# Changing an antibody Fv against a DUF1488 protein

The target is a DUF1488 domain-containing protein from Alphaproteobacteria.

Target sequence: MIRFDYAAAAELFPSKSPYKSAQVSYRRFATAAEAVRYAIEDMPAPLLRGSLLEVDEQRFDGTQIRSLYDADAFPLVRAERT

Starting Fv, numbered sequentially along each chain: VH: EVQLVESGGGLIQPGGSLRLSCVVSGFIVSDRRMSWIRQAPGKGLEWVSVITFIGVIHYADSVKGRFTISRDSSQNTLYLQMNSLRAEDTAVYYCARLSYKGDAWGQGTLVTVSS VL: DIQMTQSPSPLSASVGDRVTITCQASQDIDYFVNWYQQKPGKAPKLLIHDANKLQAGVPSRFSGSGSGTDFTFTISSLQPEDIATYYCQQQIIIPFTFGGGTKVEIK

The two are predicted to dock like this:
Amino acid sequence: MIRFDYAAAAELFPSKSPYKSAQVSYRRFATAAEAVRYAIEDMPAPLLRGSLLEVDEQRFDGTQIRSLYDADAFPLVRAERT
Amino acid sequence: EVQLVESGGGLIQPGGSLRLSCVVSGFIVSDRRMSWIRQAPGKGLEWVSVITFIGVIHYADSVKGRFTISRDSSQNTLYLQMNSLRAEDTAVYYCARLSYKGDAWGQGTLVTVSS
Amino acid sequence: DIQMTQSPSPLSASVGDRVTITCQASQDIDYFVNWYQQKPGKAPKLLIHDANKLQAGVPSRFSGSGSGTDFTFTISSLQPEDIATYYCQQQIIIPFTFGGGTKVEIK
Repeated sequence: MIRFDYAAAAELFPSKSPYKSAQVSYRRFATAAEAVRYAIEDMPAPLLRGSLLEVDEQRFDGTQIRSLYDADAFPLVRAERT
Repeated sequence: EVQLVESGGGLIQPGGSLRLSCVVSGFIVSDRRMSWIRQAPGKGLEWVSVITFIGVIHYADSVKGRFTISRDSSQNTLYLQMNSLRAEDTAVYYCARLSYKGDAWGQGTLVTVSS
Repeated sequence: DIQMTQSPSPLSASVGDRVTITCQASQDIDYFVNWYQQKPGKAPKLLIHDANKLQAGVPSRFSGSGSGTDFTFTISSLQPEDIATYYCQQQIIIPFTFGGGTKVEIK
């Protein structure tokens, strides 16, 4: 059984930044895959640890978001890293 | 059963302060995104403030610096502290749990700011 | 911030008429629009979420459509109990802005 639906709509609740200039706001995404990619690639890295992703009324913490991004099933192209 | 009950509205002069309360039952106030929405007499709905369940707070520009949203999980209550009130703050104030696919609203509390 | 421009306002129609209300977002909001009904003296009530998904218990005469920036709310056959003000709201990003409202009246 597929346990996570990367195609489902998602809500991202970024954690509070210790710096105002680094604050990222709540956002909805049409797919959870896009939300996961955003949280890992675009959101400032220190914010991941308190952030939550909500998909189909289930909540996923920063560790779980990282796991979803790293999973073989992740359906989007990941950013190249040096 | 979900209920939200606002209180604390009334008549106040410009420059004054009021604190609105919203007592919540049927869910834990800190477990959900909670909002204040206001409606001036004869006018439309205006979003005022939100606190997300992880404690991140946002305000409309029209109230930023004057209003403070907070919550008390032990009393299951949402608050709106309103300072430096102006005539344009006159409205019915609703507390609401608004998700993208569901809603729960209180019946509103009237705040009138008038000389 | 995302501005939501709603029209017409106000709207007069006869019982049985098809009523159409539009909402235009100032930027692409995908399908993340909600529609609310508010009767006089009452709190608003969510009817439609995510552009076209009816809430449980909402009559099938209510519908919604659209994506991107242009959205439509329709009452297929206006009933006397549908006299209310209707609001769109975007829920893609904070602040969750509302449209200006459309007051629907029976002529």

Every structure and outcome here is computed from a model of the interface, not measured.

## Heavy H58→Y

Problem: Heavy H58, in CDR-H2, only grazes target S25. What happens with the longer aromatic side chain of H58→Y?

Solution: The design ranks higher and becomes the template, the basis for further changes. The tyrosine rests against target S25 and hydrogen bonds to the backbone of target Y26. Its extra reach probably turns a glancing contact into a useful one.

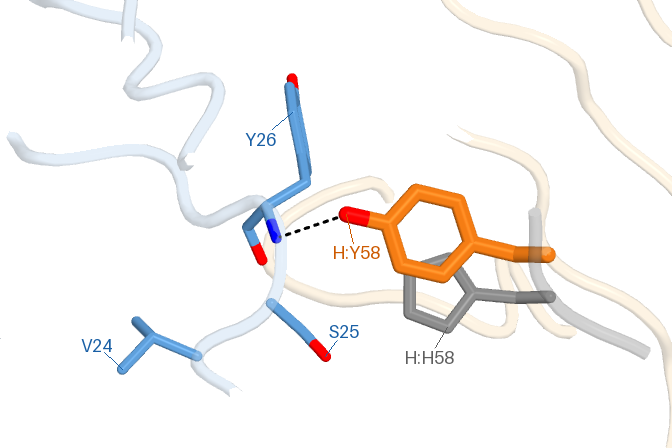
Heavy H58→Y beside target V24, S25 and Y26, with the old side chain gray, the new one orange and the target blue. Throughout, dashed lines are the polar contacts of just the one model drawn; the discussion ignores those that don't recur across predictions.

## Light F32→T

Problem: Light F32, in CDR-L1, lies across target R28, F29 and A30. How does the small, polar replacement F32→T fare?

Solution: It ranks far worse, and the template stands. The complex cannot be modelled with confidence, so its contacts are unknown. Threonine is plausibly too small to cover the surface beneath the ring.

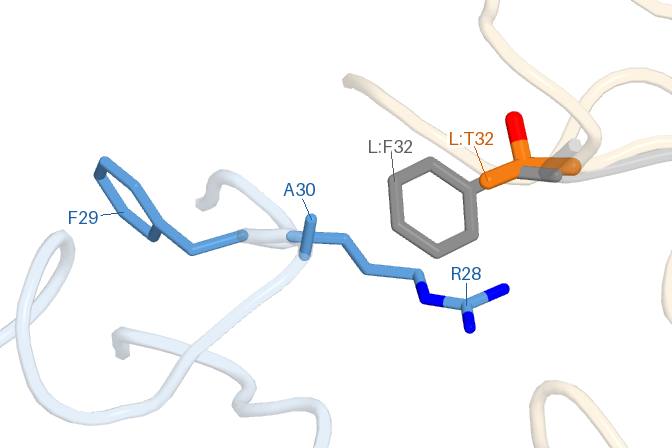
Light F32→T with target R28, F29 and A30.

## Heavy R33→M

Problem: Heavy R33, in CDR-H1, forms a salt bridge with target E11 and a hydrogen bond to target Y26. What follows when R33→M removes the charge?

Solution: The design is predicted to bind more tightly and becomes the template. Methionine gives up both polar contacts and settles against target Y26. Elsewhere, heavy K101 gains a salt bridge with target E54, and light Y31 regains contact with target A30. A nonpolar side chain may be cheaper to bury here than arginine, though those other shifts could contribute.

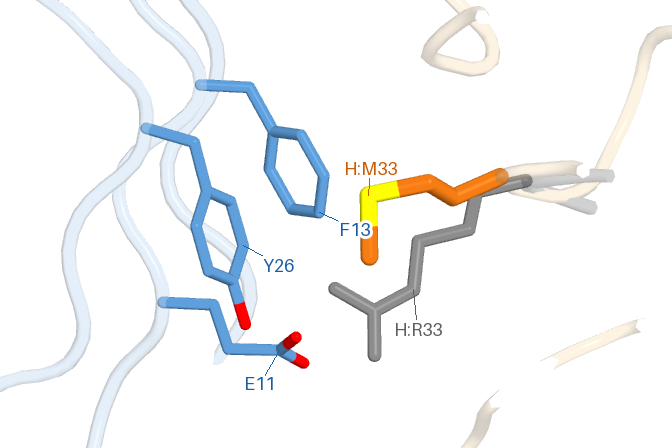
Heavy R33→M with target E11, F13 and Y26.

## Light Y31→F

Problem: Light Y31, in CDR-L1, leans on target A30. Does removing its hydroxyl through Y31→F matter?

Solution: The ranking is about level, so the template keeps tyrosine. Phenylalanine still meets target A30, suggesting that the hydroxyl adds little. The bridge from heavy K101 to target E54 disappears without evident cost.

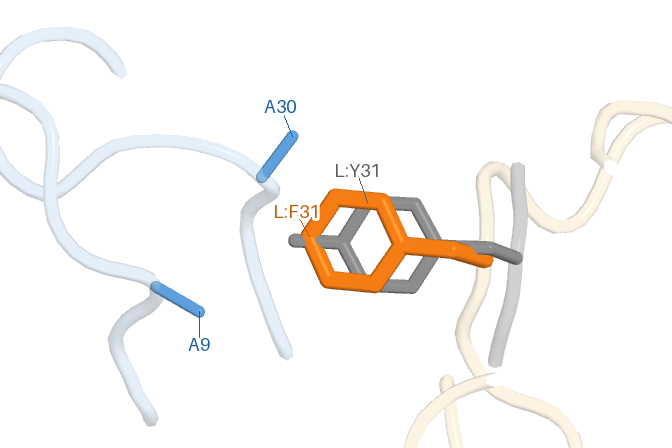
Light Y31→F with target A9 and A30.

## Light Y31→E

Problem: Light Y31→E replaces the same ring against target A30 with an acidic side chain. Which way does the ranking go?

Solution: It hardly moves, and the template is unchanged. Glutamate only brushes target A30, while light F32 picks up contact with target A9. Together, the two changes at light 31 suggest that its ring is dispensable.

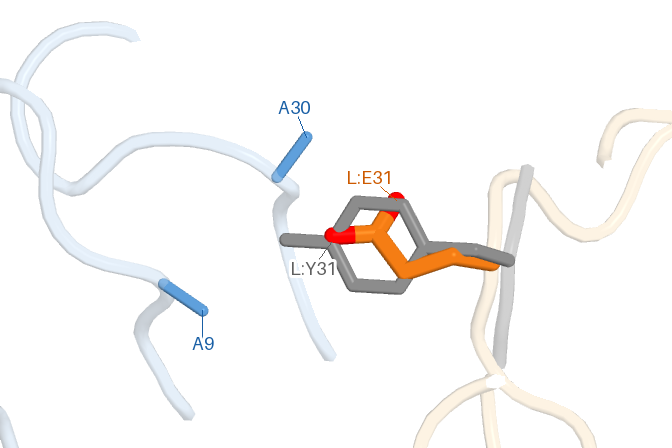
Light Y31→E with target A9 and A30.

## Heavy Y100→Q

Problem: Heavy Y100, in CDR-H3, sits against target E11 and R28. What does Y100→Q do by exchanging the ring for a flexible amide?

Solution: Predicted binding is much the same, and the change is left behind. Glutamine keeps contact with target R28 but not E11. Heavy V56 also parts from target K16, and heavy K101 loses its bridge to target E54. These contacts appear to carry little weight.

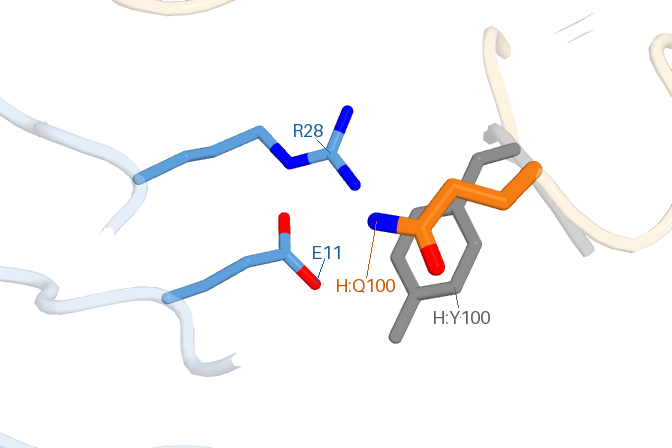
Heavy Y100→Q with target E11 and R28.

## Heavy I54→N

Problem: Heavy I54, in CDR-H2, touches the hydrophobic target residues F13 and L52. How does this patch receive the polar change I54→N?

Solution: The design ranks alongside the template, which retains isoleucine. Asparagine stays against target L52 and hydrogen bonds to the backbone of target F13 and G50. Those bonds may offset the lost hydrophobic contact.

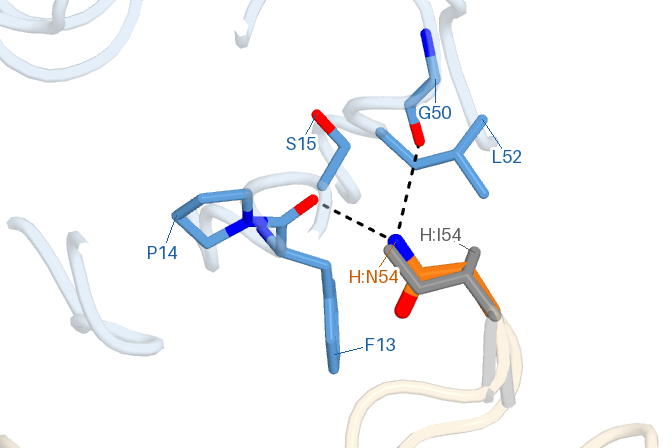
Heavy I54→N with target F13, P14, S15, G50 and L52.

## Light F32→H

Problem: Light F32→H puts a smaller, more polar ring where phenylalanine meets target R28, F29 and A30. How do the rings compare?

Solution: With histidine, the design is predicted to bind far more weakly, so phenylalanine stays. Histidine reaches only target R28. Heavy V56 loses contact with target S15, and heavy K101 its bridge to target E54. Taken with the threonine result, this suggests that the site needs a broad, nonpolar face, beyond aromaticity alone.

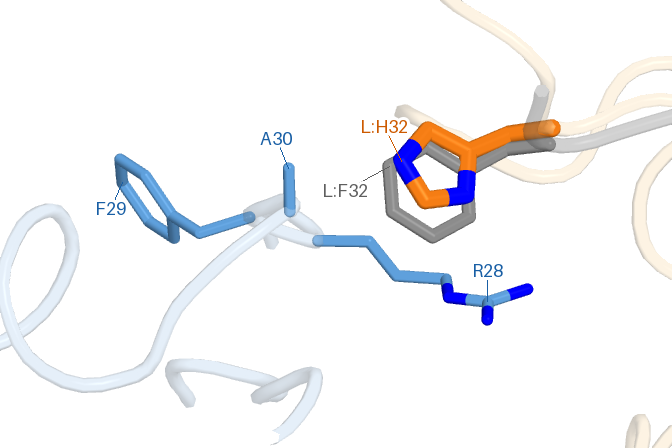
Light F32→H with target R28, F29 and A30.

## Heavy K101→R

Problem: Heavy K101, in CDR-H3, forms a salt bridge with target E54 and lies beside target E57. What comes of spreading its positive charge with K101→R?

Solution: The rank is essentially unchanged, and the template keeps lysine. Arginine remains against target E57 and pairs with it in place of E54. One salt bridge seems about as useful as the other.

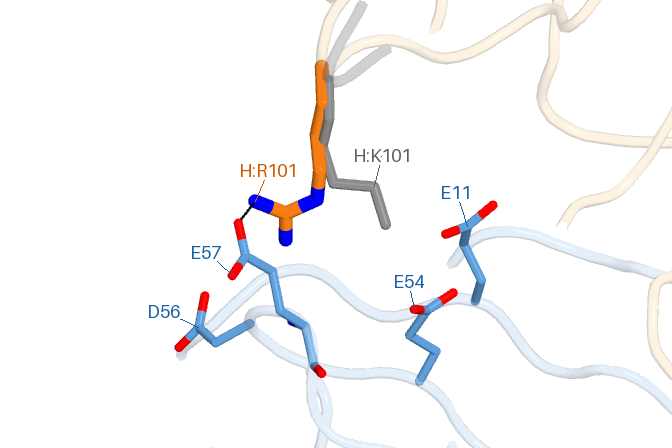
Heavy K101→R with target E11, E54, D56 and E57.

## Heavy T52→D

Problem: Heavy T52, in CDR-H2, contacts target F13. What happens when T52→D places a negative charge by that ring?

Solution: The design ranks about the same and is not carried forward. Aspartate still contacts target F13, so a short polar side chain apparently fits here even when charged.

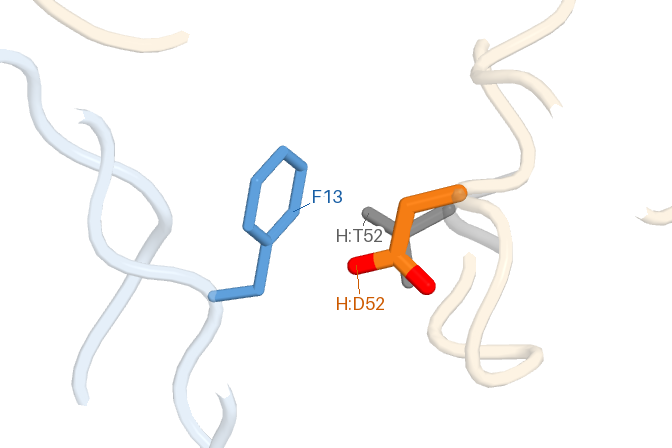
Heavy T52→D with target F13.

## Light I92→M

Problem: Light I92, in CDR-L3, hydrogen bonds to target R28, backbone to backbone. Does the side-chain change I92→M make a difference?

Solution: This design ranks better and takes over as the template. The backbone bond persists, and the gains appear elsewhere. Heavy Y58 now touches target Q23 and hydrogen bonds to the backbone of target V24, while the backbone of light I94 bonds to target S25. Unbranched methionine may let the Fv seat more closely along this stretch, but its own contacts do not explain the gain.

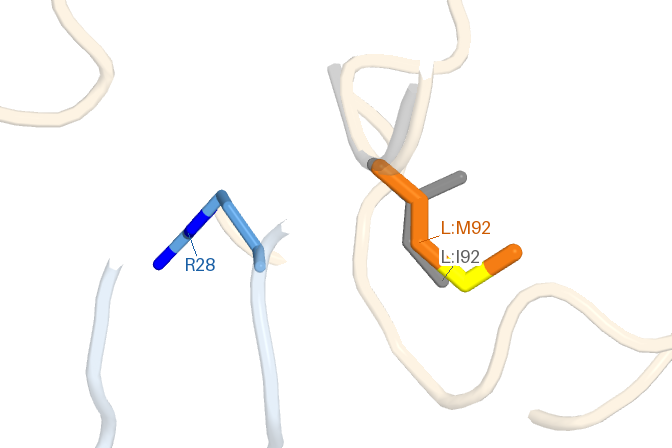
Light I92→M with target R28.

## Heavy F53→K

Problem: Heavy F53, in CDR-H2, nestles among target F13, L52 and R59. What is the effect of F53→K, which brings a long, positively charged side chain?

Solution: The two designs rank about equally, and the template stands. Lysine keeps contact with target F13 and L52 and forms a salt bridge with target E54, but sits near the like charge of target R59. Heavy D31 loses its backbone hydrogen bond to target R59, while heavy Y58 gains a hydrogen bond to target Q23. Gains and losses probably cancel.

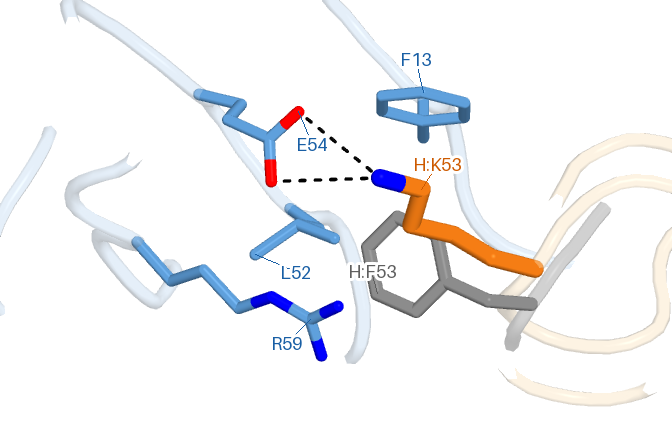
Heavy F53→K with target F13, L52, E54 and R59.

## Light Q91→S

Problem: Light Q91, in CDR-L3, makes only faint contact with target Y26 and R28. What does shortening it with Q91→S do?

Solution: Predicted binding holds steady, and glutamine stays. Serine hydrogen bonds to target R28, but that bond may do no more than replace one with water.

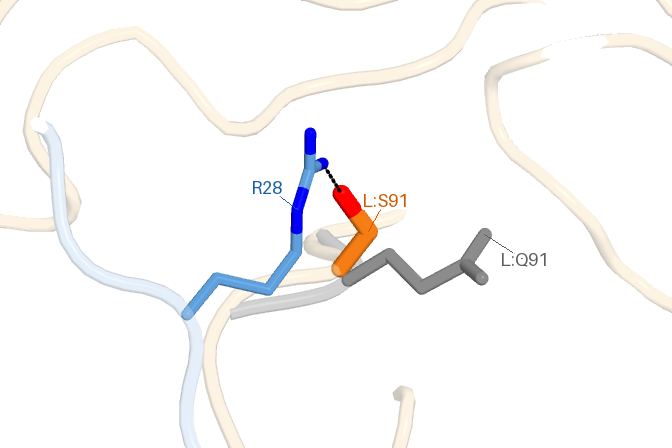
Light Q91→S with target R28.

## Light Q91→F

Problem: Light Q91→F puts a bulky ring where glutamine skims target Y26 and R28. How does the design respond?

Solution: It ranks level with the template and is set aside. Phenylalanine hydrogen bonds to target R28 through its own backbone. Since small and large replacements fare alike, this side chain probably contributes little.

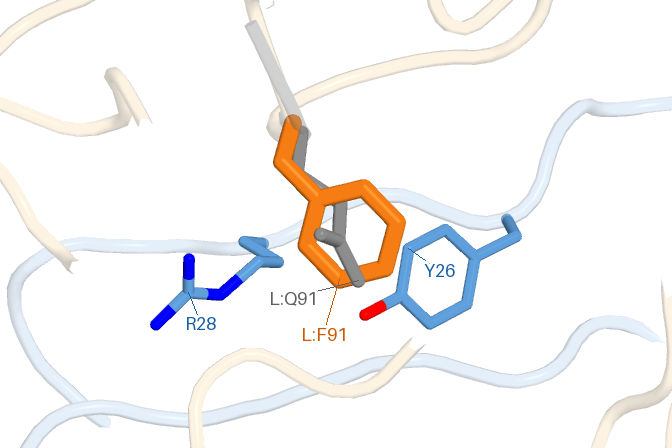
Light Q91→F with target Y26 and R28.

## Heavy T52→I

Problem: Heavy T52 sits against target F13. What happens when T52→I offers that ring a larger, nonpolar neighbour?

Solution: The design ranks lower, so threonine stays. Isoleucine still touches target F13, but the contacts that arrive with light I92→M vanish: heavy Y58 with target Q23 and V24, and light I94 with target S25. Given that aspartate is tolerated in an earlier template, added bulk or lost polarity may shift how the Fv sits.

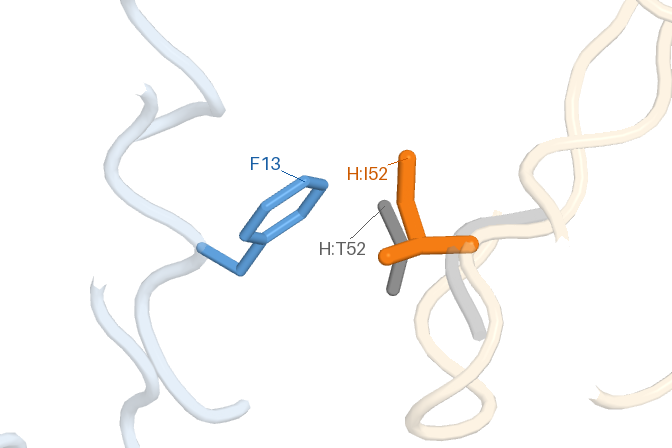
Heavy T52→I with target F13.

## Heavy R33→M / heavy H58→Y / light I92→M

The best design carries these three changes. It ranks far higher than the starting Fv, and its interface is predicted with confidence.

Final sequence: VH: EVQLVESGGGLIQPGGSLRLSCVVSGFIVSDRMMSWIRQAPGKGLEWVSVITFIGVIYYADSVKGRFTISRDSSQNTLYLQMNSLRAEDTAVYYCARLSYKGDAWGQGTLVTVSS VL: DIQMTQSPSPLSASVGDRVTITCQASQDIDYFVNWYQQKPGKAPKLLIHDANKLQAGVPSRFSGSGSGTDFTFTISSLQPEDIATYYCQQQMIIPFTFGGGTKVEIK

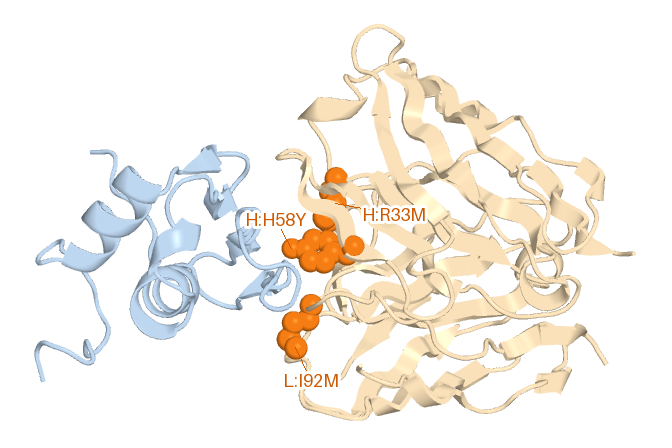
The whole final complex, with the target pale blue, the binder pale orange and the changed side chains as orange spheres.

## What this target wants from a binder

The predictions favor a close fit along target Q23 to F29. They call for a broad, nonpolar ring at light 32, against target R28 and F29, and a tyrosine at heavy 58 that reaches the target backbone. They prefer methionine to arginine at heavy 33, beside target Y26, and to isoleucine at light 92. Light I94 and F96 also flank target Y26, and light D50 pairs with target R28, though these positions are untested.

Around target F13 and L52, the predictions favor a short polar residue at heavy 52. Heavy 53 and 54 accept either hydrophobic side chains or polar ones that find bonding partners. Light 31, light 91 and heavy 100 tolerate the replacements tried, and heavy 101 takes lysine or arginine near target E54 and E57.

The predictions argue against a smaller, polar residue at light 32 and against isoleucine at heavy 52. They also give little reason to pursue an isolated hydrogen bond or salt bridge, since several come and go without moving the rank.